Biochemist: The target is a DUF2635 domain-containing protein from Limnobaculum, possibly just one domain of it.

Target sequence: MTTLLVKARAGLKIPLEHNPKKYITTEPVPVESSAYYRRAVKDGDLVLCQPESTKTVNEPVPGEPTHEESTPTVNRGKAK

Starting antibody Fv: VH: EVQLQESGAELMKPGASVKISCKATGYSLLYHILEWIKQRPGHSLEWIGEILALNNLKYYNEKVKGKVTFTADASSNTAYMQLSSLTSEDSAVYYCARYDRNGDYWGQGTTLTVSS VL: DIELTQSPATLSVTPGDSVSLSCRASQSVGGYLHWYQQKSHESPRLLIKYKGGKISGIPSRFSGSGSGTDFTLSINSVETEDFGVYFCQQDYSLQTTFGGGTKLDIK

Where is the site?

Structural biologist: It spans a charged helix bearing target Arg38, Arg39, Lys42 and Asp43, and a hydrophobic strand patch of Leu4, Leu5 and Leu48. Numbering runs sequentially along each chain, without an antibody scheme. Every structure and binding effect we discuss is computed, not measured.

Biochemist: What does heavy-chain L52F/L54H do?

Structural biologist: Heavy-chain Leu52 rests on target Leu4, and heavy-chain Leu54 on target Leu48, Cys49 and Gln50. Predicted affinity falls. The phenylalanine adds target Arg38 and Leu48, but the histidine only grazes the surface, and heavy-chain Glu50 loses its salt bridge to target Lys42. Those losses may outweigh the added packing.

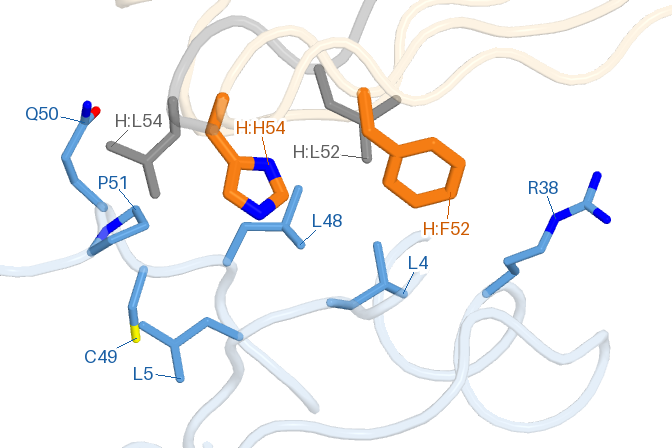
Heavy-chain L52F/L54H, old side chains gray and new ones orange, with target residues including Leu4, Arg38 and Leu48 in blue. These views use one predicted model apiece and draw its polar contacts as dashes; a bond that most other predictions lack is treated as absent in the text.

Biochemist: From the start again, what about heavy-chain L54T with light-chain K49N?

Structural biologist: The leucine covers target Leu48 through Gln50, and the lysine pairs with target Asp43. This design lowers predicted affinity. Threonine retains only Leu48 and asparagine makes no lasting contact, so lost packing and lost charge pairing could both contribute.

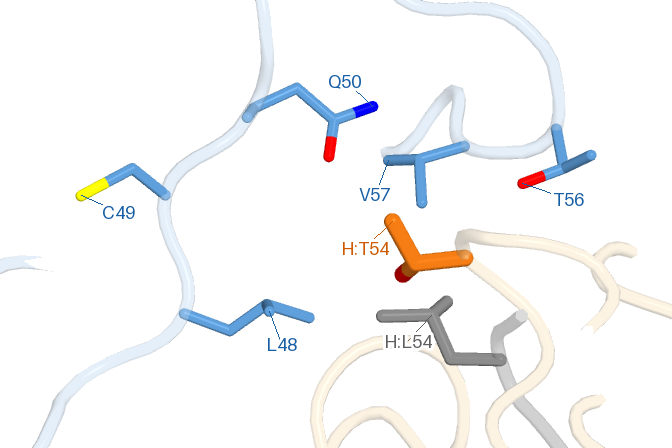
Heavy-chain L54T with target Leu48, Cys49 and Gln50.

Biochemist: And heavy-chain N55F with light-chain G31N?

Structural biologist: The original asparagine skims target Leu4, Leu48 and Cys49, while the glycine has no stable contact. Predicted affinity rises, making this the working design, the base for further substitutions. Heavy-chain Phe55 lies against target Leu4, Leu5, Leu48 and Pro51, whereas light-chain Asn31 stays unengaged. Covering the hydrophobic patch with a ring is the likely benefit, though neither substitution is tested alone.

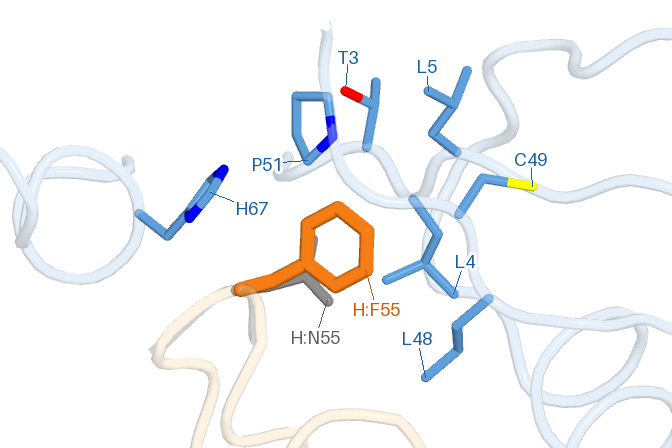
Heavy-chain N55F with target Leu4, Leu5, Leu48 and Pro51, the old binder overlaid on the new pose.

Biochemist: What happens with light-chain Y92F?

Structural biologist: The tyrosine hydrogen-bonds to target Arg39 through its backbone. Predicted affinity holds about level, so tyrosine stays. Phenylalanine makes the same bond, which suggests the hydroxyl is dispensable.

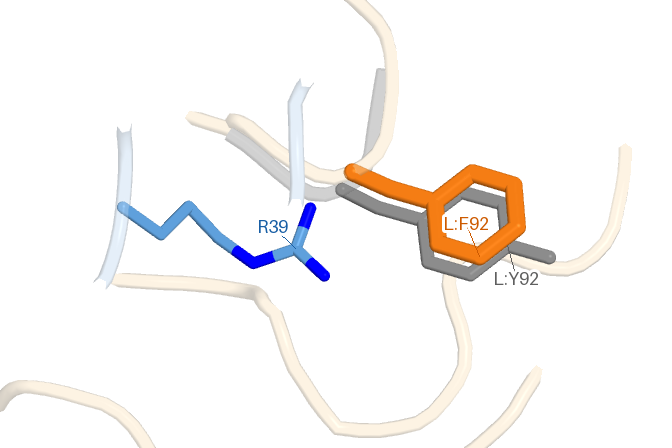
Light-chain Y92F with target Arg39.

Biochemist: How does heavy-chain I33D/F55I fare?

Structural biologist: Heavy-chain Ile33 sits against target Arg38, Val41 and Lys42, and the phenylalanine covers the leucine patch. Predicted affinity falls sharply. The aspartate touches only Lys42, and the new isoleucine scarcely reaches the patch. Thinning nonpolar contact in both places probably costs more than new polar bonds elsewhere repay.

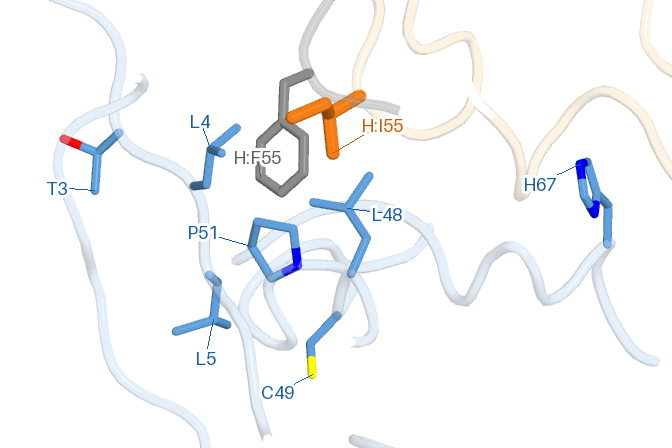
Heavy-chain F55I with target Leu4, Leu5, Leu48 and Pro51.

Biochemist: What about heavy-chain Y27W/S28N?

Structural biologist: Neither of these CDR-H1 residues touches the target consistently. Predicted affinity rises, and both substitutions enter the working design. The pose moves, but the new residues make no lasting contact either, so the contacts leave this gain unexplained.

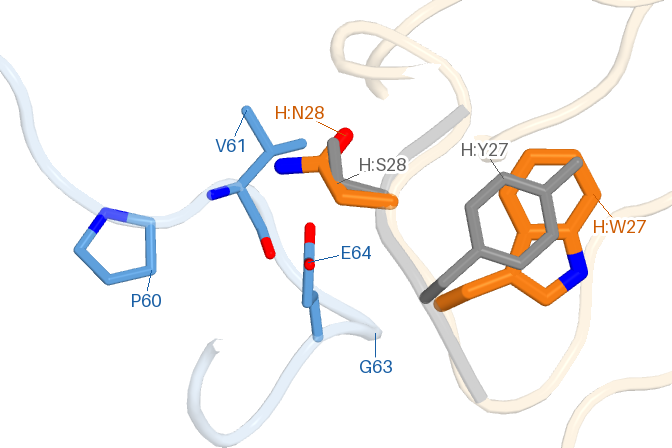
Heavy-chain Y27W/S28N with target Pro60, Val61, Gly63 and Glu64, the old binder overlaid on the new pose.

Biochemist: And heavy-chain Y59D/D100Y?

Structural biologist: The tyrosine hydrogen-bonds to target Ser33 and leans on Arg38; the aspartate shares a backbone hydrogen bond with target Lys42. Predicted affinity barely moves, and neither substitution is kept. Heavy-chain Asp59 forms a salt bridge with target Arg38 and heavy-chain Tyr100 meets target Glu68, perhaps offsetting lost hydrogen bonds to Ser33, Lys42 and Asp43.

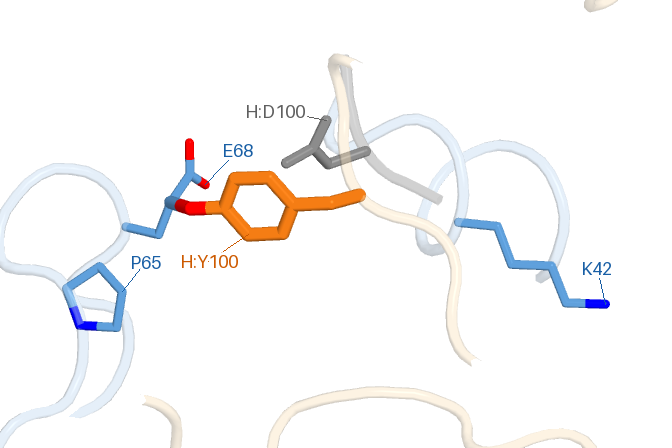
Heavy-chain D100Y with target Lys42, Pro65 and Glu68.

Biochemist: What comes of heavy-chain R101D with light-chain S56Y?

Structural biologist: The arginine, in CDR-H3, lies against target Arg9 despite their like charges and bonds to the backbone of target Asp43. The serine has no regular partner. Predicted affinity falls. Yet aspartate keeps both contacts and forms a salt bridge with Arg9, while the tyrosine stays unengaged. The contacts do not account for the loss, and either substitution could be responsible.

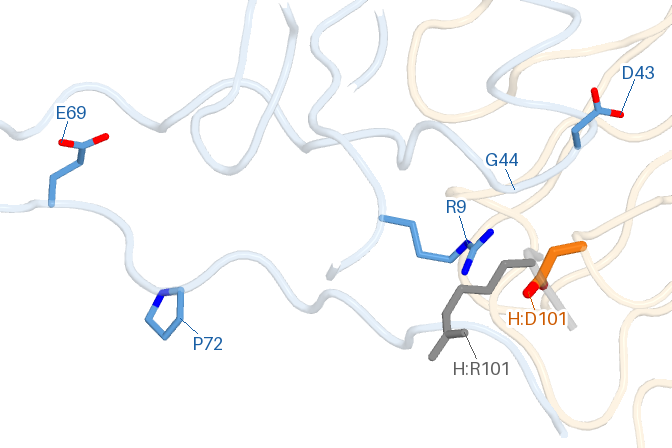
Heavy-chain R101D with target Arg9 and Asp43.

Biochemist: What does heavy-chain Y99F do?

Structural biologist: This CDR-H3 tyrosine rests against target Lys42. Predicted affinity is essentially unchanged, so it stays. Phenylalanine only brushes Lys42, but heavy-chain Tyr31 gains a hydrogen bond to target Gln50, possibly compensating.

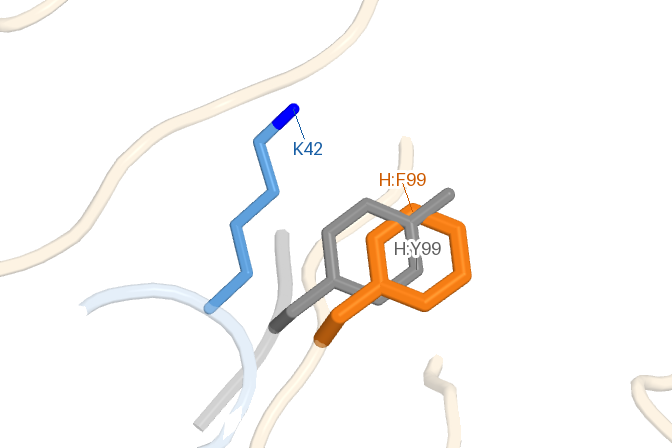
Heavy-chain Y99F with target Lys42.

Biochemist: And light-chain Y32F?

Structural biologist: That CDR-L1 tyrosine lies against target Arg39. There is little change in predicted affinity, and the working design stands. Phenylalanine preserves the contact, so the ring seems sufficient.

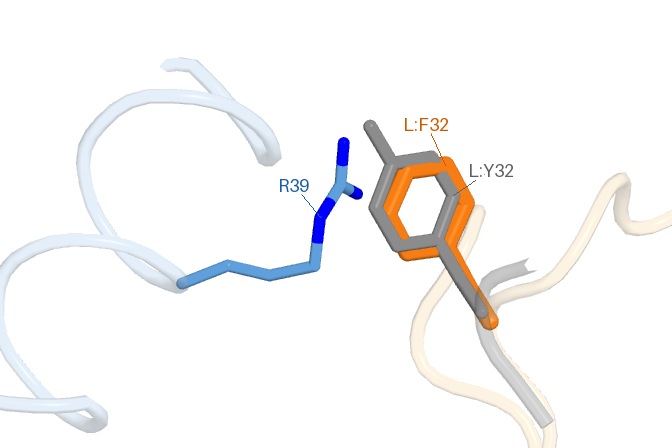
Light-chain Y32F with target Arg39.

Biochemist: How about light-chain L94D?

Structural biologist: The leucine, in CDR-L3, touches target Ala35 and Arg38. Predicted affinity rises, and the substitution joins the working design. Aspartate hydrogen-bonds to the Ala35 backbone and forms a salt bridge with Arg38. A carboxylate probably suits the start of this helix, where a backbone amide and a positive side chain are both available.

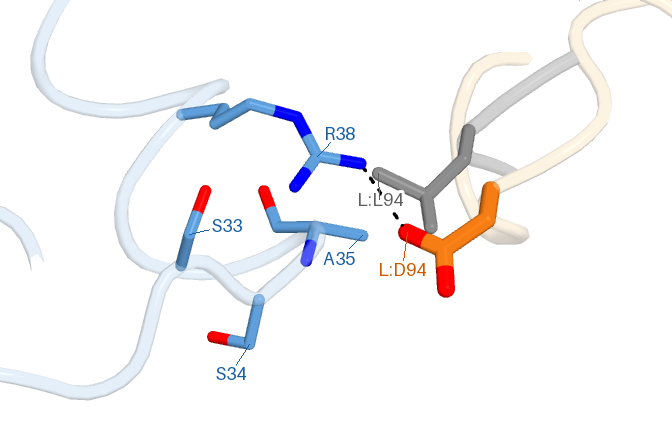
Light-chain L94D with target Ser33, Ser34, Ala35 and Arg38.

Biochemist: What happens with heavy-chain Y99L/R101K?

Structural biologist: The tyrosine contacts target Lys42, and the arginine contacts target Arg9 and the Asp43 backbone. Here predicted affinity falls. Leucine hardly reaches Lys42, and the new lysine touches Asp43 without the backbone bond. Heavy-chain Asp100 also loses its backbone bond to target Lys42, suggesting that CDR-H3 sits less snugly on the helix end.

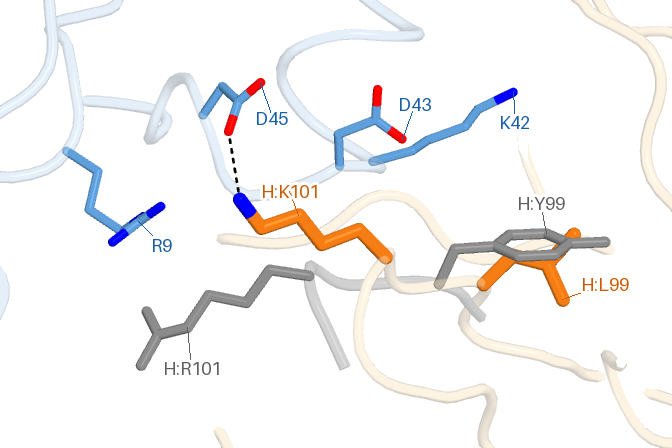
Heavy-chain Y99L/R101K with target Arg9, Lys42 and Asp43.

Biochemist: And heavy-chain Y59G with light-chain D91T?

Structural biologist: The tyrosine engages target Ser33 and Arg38, while the aspartate rests on target Arg39 and bonds to it through its own backbone. The pair lowers predicted affinity. Glycine loses both contacts and threonine keeps only the backbone bond, so reduced packing around the two arginines is a plausible cause.

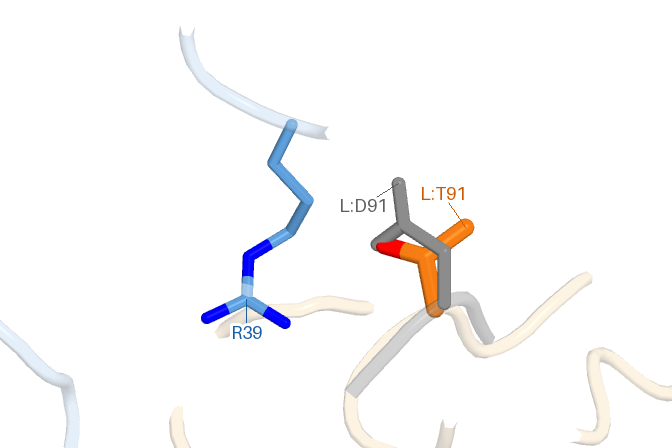
Light-chain D91T with target Arg39, the old binder overlaid on the new pose.

Biochemist: What about light-chain Y32F/K54R?

Structural biologist: The tyrosine meets target Arg39, and the lysine has no persistent contact. Predicted affinity stays much the same, and neither substitution carries forward. The ring still lies on Arg39 and the new arginine finds no partner, which probably explains the indifference.

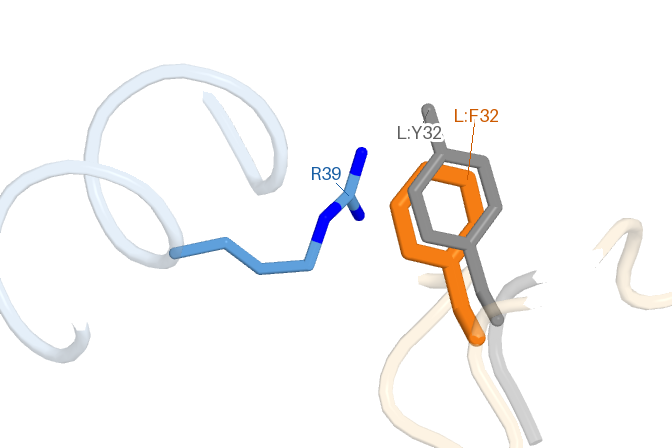
Light-chain Y32F with target Arg39.

Biochemist: How does heavy-chain L52D/Y59R fare?

Structural biologist: The leucine contacts target Leu4 and Arg38, and the tyrosine contacts target Ser33 and Arg38. Predicted affinity falls. Aspartate merely skims target Leu4 and Leu48, while the new arginine sits against the like-charged Arg38. Both charge beside the hydrophobic patch and repulsion at the helix may hurt.

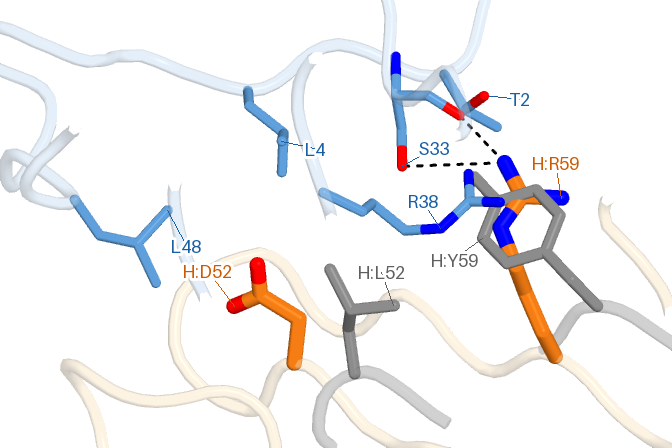
Heavy-chain L52D/Y59R with target Leu4, Ser33, Arg38 and Leu48.

Biochemist: And heavy-chain F55Y?

Structural biologist: The phenylalanine covers target Leu4, Leu5, Leu48 and Pro51. Predicted affinity is about equal, so it remains. Tyrosine keeps Leu4 and Pro51 and hydrogen-bonds to the backbone of target Leu5 and Cys49, apparently trading some packing for polar contacts.

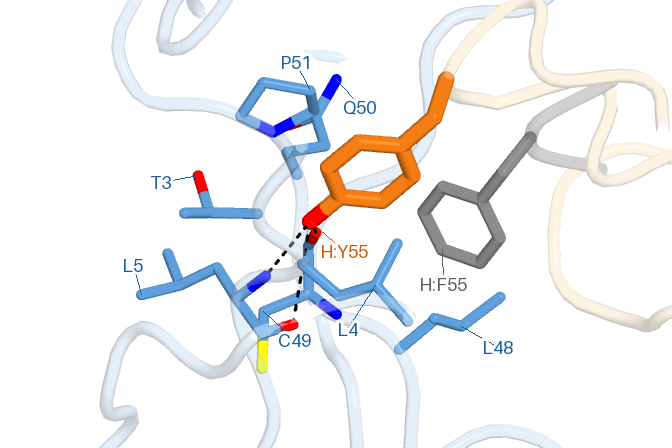
Heavy-chain F55Y with target Leu4, Leu5, Cys49 and Pro51.

Biochemist: Which design is best overall?

Structural biologist: The one carrying heavy-chain Y27W/S28N/N55F and light-chain G31N/L94D. Its predicted affinity is far above the starting design's, and its interface is modelled with confidence.

Its sequence: VH: EVQLQESGAELMKPGASVKISCKATGWNLLYHILEWIKQRPGHSLEWIGEILALFNLKYYNEKVKGKVTFTADASSNTAYMQLSSLTSEDSAVYYCARYDRNGDYWGQGTTLTVSS VL: DIELTQSPATLSVTPGDSVSLSCRASQSVGNYLHWYQQKSHESPRLLIKYKGGKISGIPSRFSGSGSGTDFTLSINSVETEDFGVYFCQQDYSDQTTFGGGTKLDIK

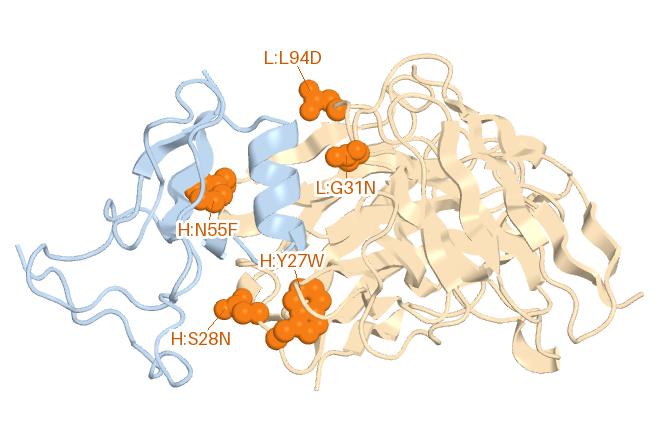
The whole final complex, target pale blue and binder pale orange, with side chains that differ from the start as orange spheres.

Biochemist: So what does this target want from a binder?

Structural biologist: Over the target's leucine patch, the predictions favor an aromatic ring at heavy-chain 55, either phenylalanine or tyrosine, supported by leucines at heavy-chain 52 and 54.

Along the helix, they favor complementary charges surrounded by packing. Light-chain Asp94 pairs with target Arg38, the only gain traced to a single substitution. Heavy-chain Glu35 and Glu50, never varied, pair with target Lys42, the latter also with Arg38, and light-chain Lys49 pairs with target Asp43. Heavy-chain Ile33 and Tyr59 supply packing, and either tyrosine or phenylalanine serves at heavy-chain 99 and light-chain 32 and 92.

The cautions are less certain because they come from paired substitutions. The predictions disfavor aspartate at heavy-chain 33 or 52, losing the ring at heavy-chain 55, and glycine or arginine at heavy-chain 59. They also favor keeping heavy-chain Arg101 and the CDR-H3 backbone bonds, despite the like charge on target Arg9.